# Shaping a nanobody against a clostridial ubiquitin-like domain

The starting design is a nanobody (VHH) that sits against a ubiquitin-like domain-containing protein from Clostridia, mainly through its CDR3 loop. Every structure and outcome here is computed, and none is measured.

Target sequence: METIIVELFVPATSSTFDFQLPSTGRVCDIVNEIIRILEATQQNLQFDKELPVLCDLEHGRSLNPAAFIAQTGIHDGSRLMLI

Starting nanobody: QVQLVESGGGLVQAGGSLRLSCAVSGRTESIYNAGWFRQAPGKEREFVATIRWSGGSTLYADSVKGRFTISRDTAKNMVFLQMNSLKIEDTALYYCAVITSAIYMSPEYEASYNYWGQGTQVTVSS

A model of the two together, with the target as the first chain:
Amino acid sequence: METIIVELFVPATSSTFDFQLPSTGRVCDIVNEIIRILEATQQNLQFDKELPVLCDLEHGRSLNPAAFIAQTGIHDGSRLMLI
Amino acid sequence: QVQLVESGGGLVQAGGSLRLSCAVSGRTESIYNAGWFRQAPGKEREFVATIRWSGGSTLYADSVKGRFTISRDTAKNMVFLQMNSLKIEDTALYYCAVITSAIYMSPEYEASYNYWGQGTQVTVSS
């Protein structure tokens, strides 16, 4: 099982977290799991109405939720943001 | 579909040693990390130690560094915690837990762990 480690900035918490992510699967499924974990660990955090956007801070772009993570260029040490 | 059973707890004098065991059964092919947590009466459960299943790298809470050693036997699906130089403040219910999801925060966070044992009591007396 191959995985990557990324740094995830979450503005709603003003904090950056390390996450281990799979190197396969769709961005939307990965984001849904990230949200579940953040809501379970962060006091009073709840994402409003729609899937937050995962952004690649190195390349200044949002990731397509329907894309496979392997197609995104995300790698070990990538700096991401969840908004 | 993973079960964890801890054993080896008990009463021990301060300065003594104790070895905890955790048997992991069921669908064990996706274990990423195994860890130990503890909960003293009236306190929140806290991280003790974790070991990466592949490669065996370890992380310890500052309060136990140099006194506790986590290990695992991947062939038998066993996790161990060797506790030396025990202190009264180590008194707690000790839980074994495993991470089976490919997506998790740092392994020191209890929310990263998908399956938990029932706990084994360690009581350190003066």

Residues are numbered sequentially along each chain, without an antibody scheme. In CDR3, Y104 and S106 form backbone hydrogen bonds with a target strand, at Q20 and D18 respectively. Binder I103 rests against target P22, I30 and E33, while binder M105 lies between that strand and a helix. Outside CDR3, binder Y32 touches target M1, and binder R52 hydrogen-bonds to target Q20.

Each step alters the working design, meaning the best so far, and is compared with it.

## 1. What does I103M do in CDR3?

I103M ranks lower and is not kept. Isoleucine lies against target P22, I30 and E33, whereas the methionine variant cannot be placed reliably. Both side chains are hydrophobic, so isoleucine's compact, branched shape may matter as well as its greasiness.

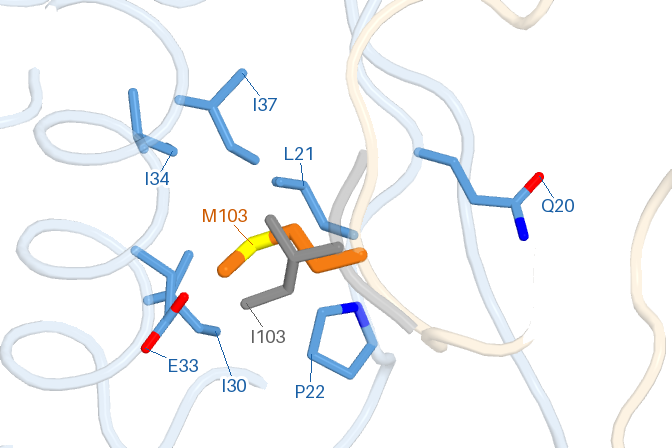
I103M is shown with the old side chain gray, the new one orange, and target residues including P22, I30 and E33 blue. In every panel, a dashed line is a polar contact in that particular model; the text goes by what most predictions agree on, which may be fewer bonds.

## 2. How do the charges of I103E/S106R fare?

I103E/S106R ranks far lower and is dropped. No dependable pose remains to compare with I103's nonpolar contacts or S106's backbone bond to target D18. Burying glutamate near target I30 and the acidic E33 is plausibly costly, but the arginine could also contribute.

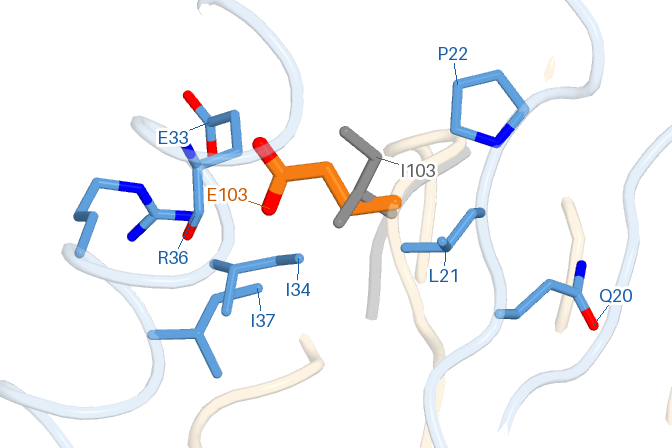
I103E is overlaid on the earlier pose, near target P22, E33 and I37.

## 3. What happens with M105K?

M105K is predicted to diminish binding, so methionine stays. It touches target F17, F19, I37 and T41, while the lysine variant's placement is uncertain. Lysine has a similar reach, but its charged tip probably suits this largely nonpolar patch poorly.

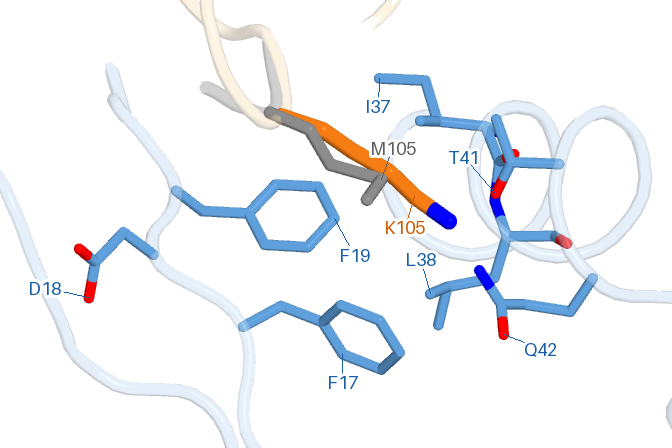
M105K is laid onto the earlier pose, beside target F17, F19, I37 and T41.

## 4. Where does R52E/I103N rank?

R52E/I103N ranks far lower and is set aside. The variant has no trustworthy pose. One change reverses the charge of the CDR2 residue that bonds to target Q20, and the other puts a polar amide where isoleucine meets target P22 and I30. Either could be responsible.

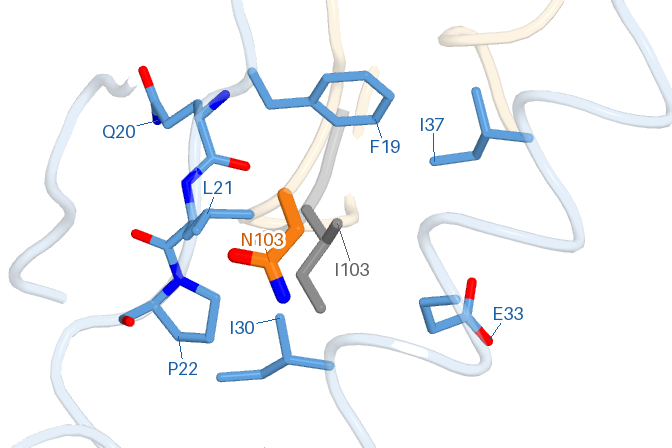
I103N is superimposed on the earlier pose, with target P22, I30 and E33.

## 5. What follows from S30A/Y32F in CDR1?

S30A/Y32F ranks about the same, and the starting design remains the working design. Binder position 30 makes no lasting target contact in either form. F32 touches target M1 as tyrosine does, suggesting that this contact does not need the hydroxyl.

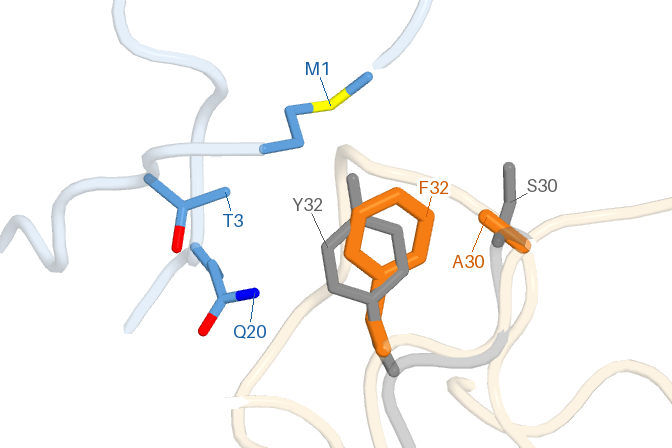
Y32F and S30A appear with target M1, T3 and Q20.

## 6. What is the effect of Y104A?

Y104A is predicted to boost binding and enters the working design. Tyrosine leans on target Q20 and hydrogen-bonds to it, in addition to pairing with its backbone. Alanine keeps only the backbone pairing. The ring is therefore dispensable and may hinder the loop's seating, though the contacts alone do not explain the gain.

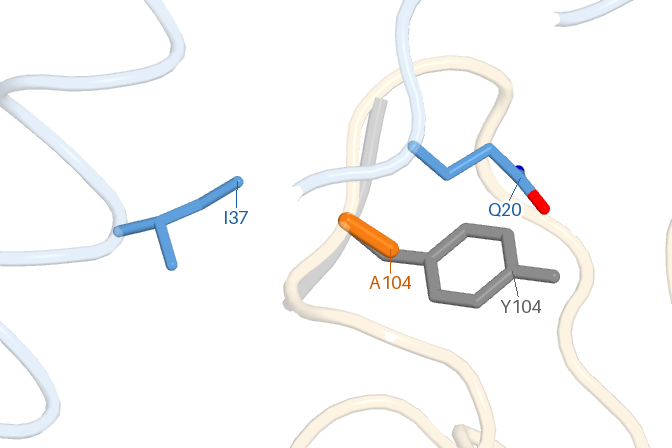
Y104A is shown beside target Q20 and I37.

## 7. How does A104L compare?

A104L ranks far lower, so alanine stays. Alanine's backbone pairs with target Q20, but the leucine variant finds no convincing placement. Size alone cannot be the reason, since the larger tyrosine permits that pairing. Leucine's branched shape may fit awkwardly here.

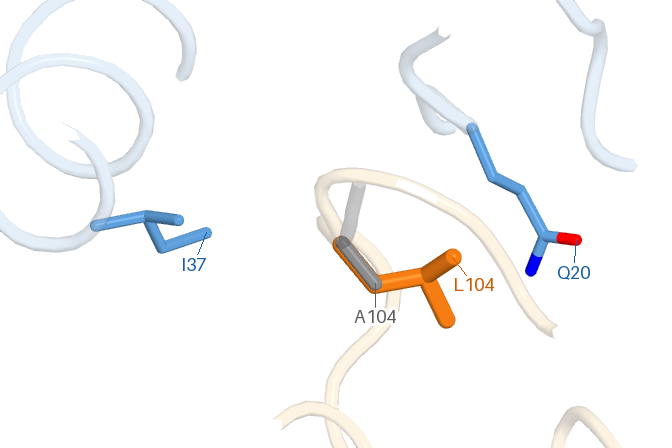
A104L is drawn with target Q20 and I37.

## 8. What comes of M105Y?

M105Y is predicted to boost binding greatly and is carried forward. Tyrosine retains methionine's contacts with target F17, F19, I37 and T41, reaches L38, and adds hydrogen bonds to T41 and Q42. Its mixed chemistry seems to match the site: a broad ring covers the nonpolar surface, while a hydroxyl can engage the polar edge.

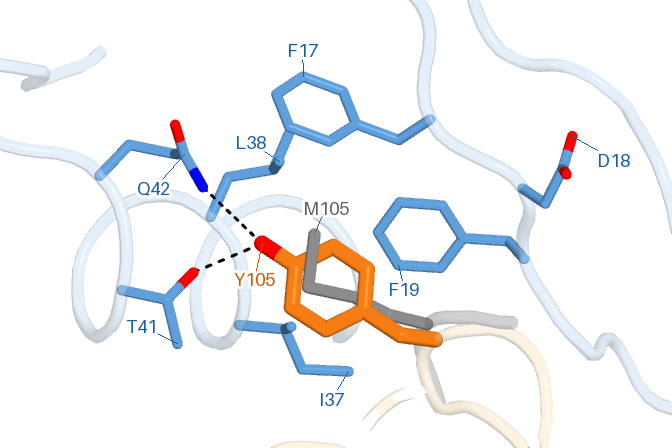
M105Y appears among target F17, F19, I37, L38, T41 and Q42.

## 9. How does the design respond to I99H?

I99H ranks lower and is discarded. This CDR3 isoleucine only grazes target Q20, whereas histidine hydrogen-bonds to it. A new bond need not be a net gain: it may fail to repay the cost of shedding water, or isoleucine may help support the loop.

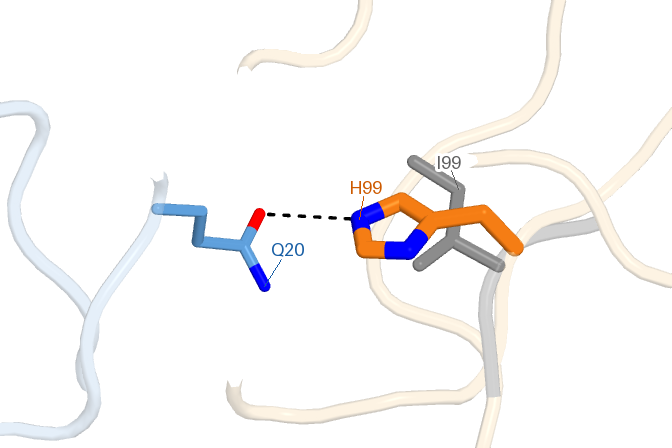
I99H is shown next to target Q20.

## 10. What does Y32N/A102V do?

Y32N/A102V is predicted to diminish binding sharply and is not adopted. Binder Y32 now rests on target M1 and T3, and asparagine gives these up for a glancing touch on Q20. In CDR3, valine preserves alanine's backbone bond to target Q20 and contact with P22. This points toward the lost ring, although neither change is tested alone.

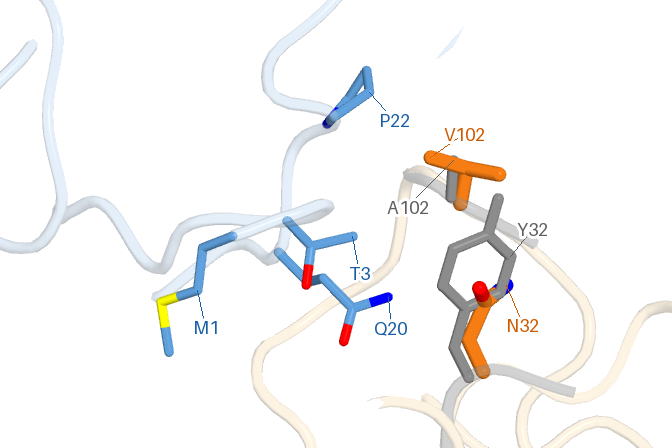
A102V and Y32N are drawn with target M1, T3, Q20 and P22.

## 11. How does Y32R/A104N fare?

Y32R/A104N ranks far lower, leaving the working design as it is. Arginine loses target T3 and only brushes M1. N104 keeps the backbone pairing with target Q20, but binder S101 and A102 lose their backbone bonds to that residue, and A102 leaves target P22. Together, the changes appear to unsettle the neighboring stretch of CDR3.

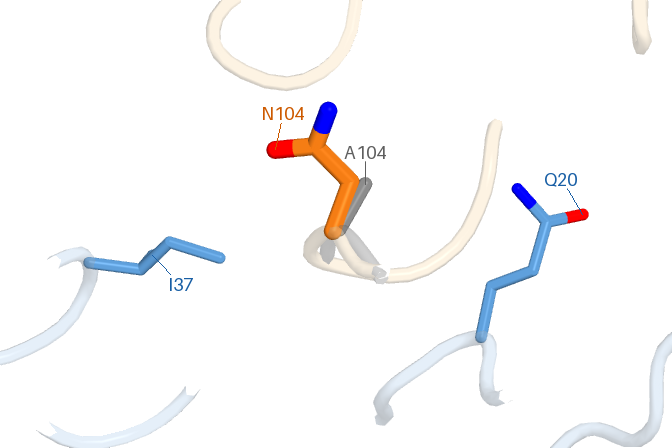
A104N appears beside target Q20 and I37.

## 12. What results from Y32N/S101N?

Y32N/S101N is predicted to diminish binding and is dropped. In place of tyrosine's contacts with target M1 and T3, N32 merely skims those residues and Q20. N101 retains serine's backbone bond to target Q20, but binder A102 loses its own. A missing ring at 32 again accompanies a decline, though S101N may share the blame.

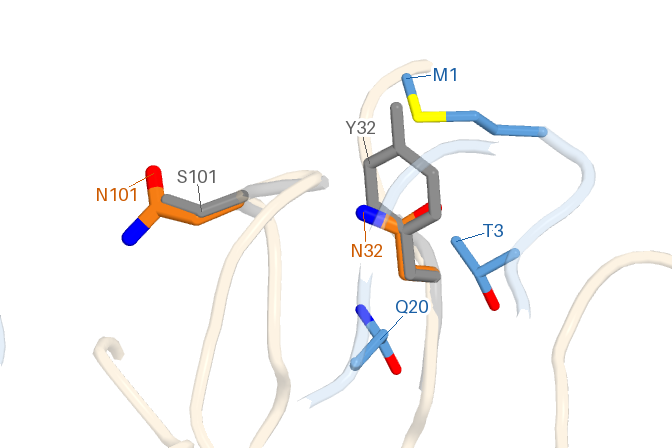
Y32N and S101N are shown with target M1, T3 and Q20.

## 13. Where does A102I/A104P land?

A102I/A104P ranks far lower and is rejected. Both alanines bond to target Q20 through their backbones, and A102 also touches P22, but the variant cannot be positioned with confidence. Proline lacks a backbone NH and restricts the chain's shape, which could disrupt strand pairing. Added bulk at 102 might also interfere.

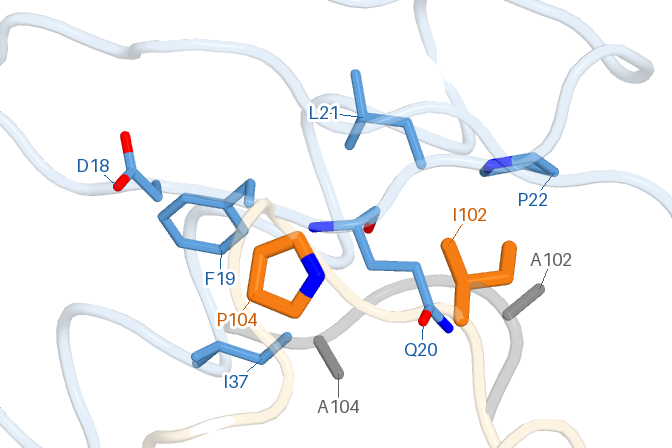
A102I and A104P are overlaid on the earlier pose, near target F19, Q20 and P22.

## 14. What happens with E29G?

E29G leaves predicted binding essentially unchanged and is not carried forward. Neither glutamate nor glycine at this CDR1 position contacts the target consistently, which probably explains the indifference.

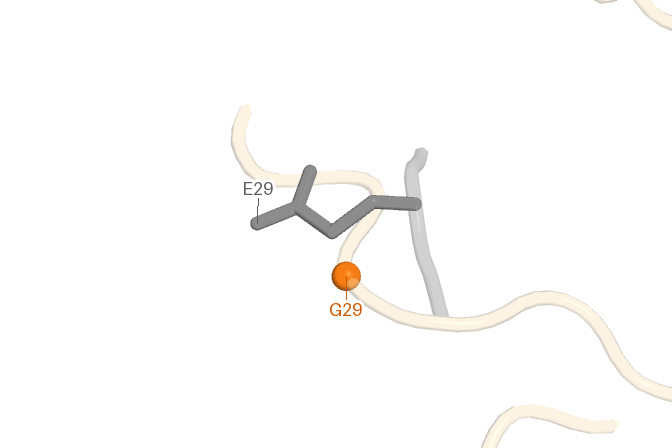
E29G is shown with no target residue close enough to draw.

## 15. What is the effect of I103A/S106D?

I103A/S106D is predicted to diminish binding greatly, so both original residues stay. The variant's pose is uncertain. Alanine removes most of the side chain that meets target P22, I30 and E33. Aspartate introduces a negative charge where serine touches and backbone-pairs with the acidic target D18. Lost packing and repulsion are both plausible causes.

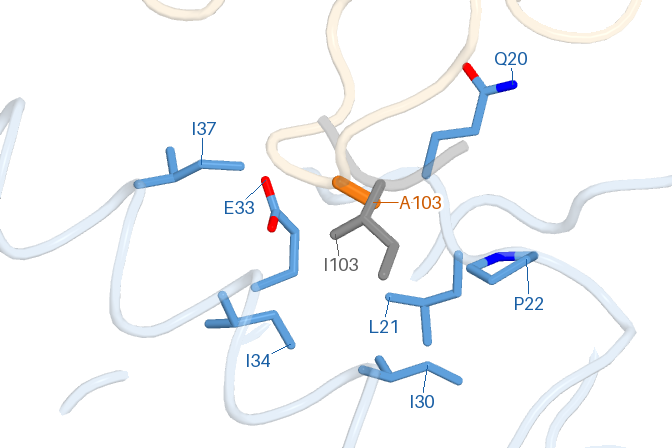
I103A is drawn near target P22, I30, E33 and I37.

## 16. How does I99R/I103L compare?

I99R/I103L ranks far lower and is set aside. Arginine turns a faint touch on target Q20 into a hydrogen bond, and leucine adds target F19, L21 and I34 to isoleucine's contacts. However, binder Y32 loses target T3, and binder S101 and A102 lose their backbone bonds to Q20. The local gains may come at the expense of the wider fit.

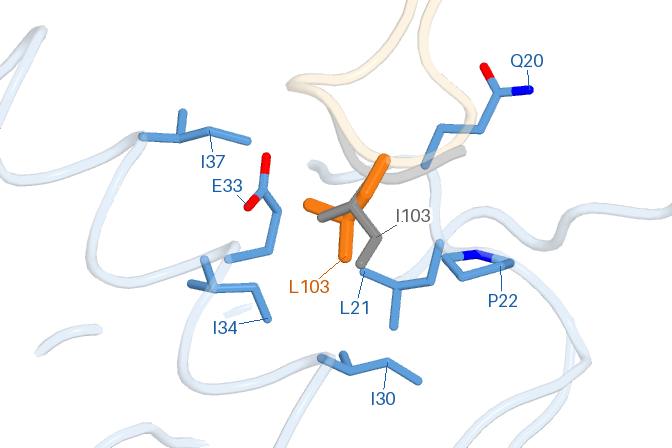
I103L appears among target L21, P22, I30, E33 and I34.

## 17. What does S30N/P107H do?

S30N/P107H ranks higher and becomes the working design. Binder position 30 still has no persistent target contact. In CDR3, position 107 trades proline's contact with target I5 for a histidine hydrogen bond to Q20. That makes P107H the likelier contributor, but the two changes are not separated.

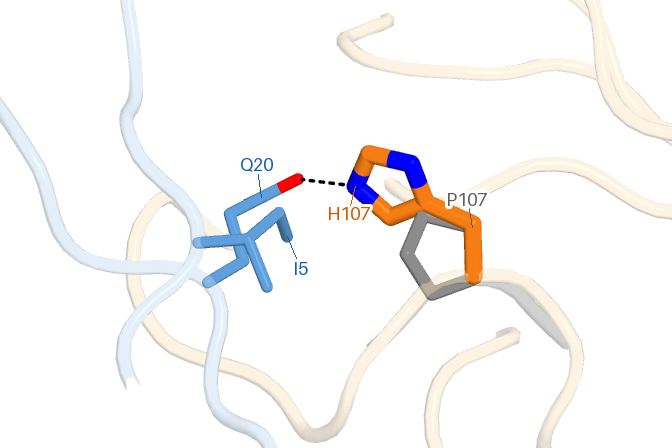
P107H is shown with target I5 and Q20.

## The resulting design

The best design overall carries S30N/Y104A/M105Y/P107H. It ranks far higher than the start, and its interface is predicted with confidence.

Final nanobody: QVQLVESGGGLVQAGGSLRLSCAVSGRTENIYNAGWFRQAPGKEREFVATIRWSGGSTLYADSVKGRFTISRDTAKNMVFLQMNSLKIEDTALYYCAVITSAIAYSHEYEASYNYWGQGTQVTVSS

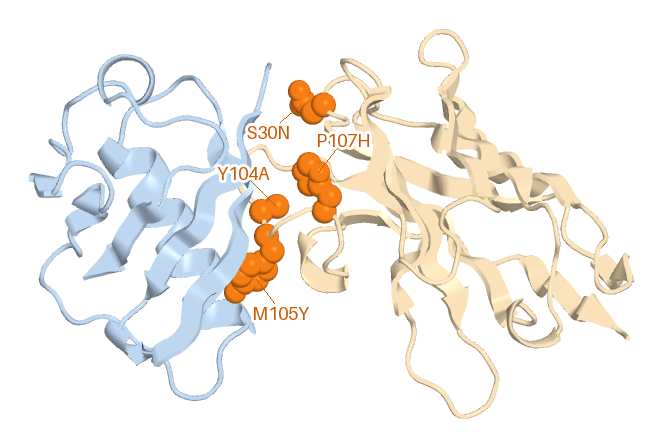
The whole final complex shows the target in pale blue and the binder in pale orange, with side chains that differ from the start as orange spheres.

## What this target wants from a binder

The predictions favor a CDR3 that follows the target's strand, with binder 101, 102 and 104 bonding through their backbones to Q20, and 106 to D18. Alanine is the best residue tried at 104. Histidine at 107 offers another bond to target Q20, though its benefit is seen only alongside S30N.

The nonpolar surface between strand and helix is covered by binder 103 and 105. Isoleucine is favored at 103, against target P22, I30, E33 and I37. Tyrosine at 105 gives the clearest single gain, combining aromatic packing with hydrogen bonds to target T41 and Q42. Nearer the target's N-terminus, an aromatic residue at binder 32 appears preferable. In the final model, Y32 touches target T3 and binder R52 hydrogen-bonds to it.

The predictions disfavor methionine at 103, leucine at 104, lysine at 105 and histidine at 99. Paired changes also caution against small or polar residues at 103, proline at 104 and charges at 106. Binder E108 ends up near the like-charged target D18, a possible liability that remains untested. Added contacts alone do not secure a higher rank, and the favored designs preserve the backbone bonds along the strand.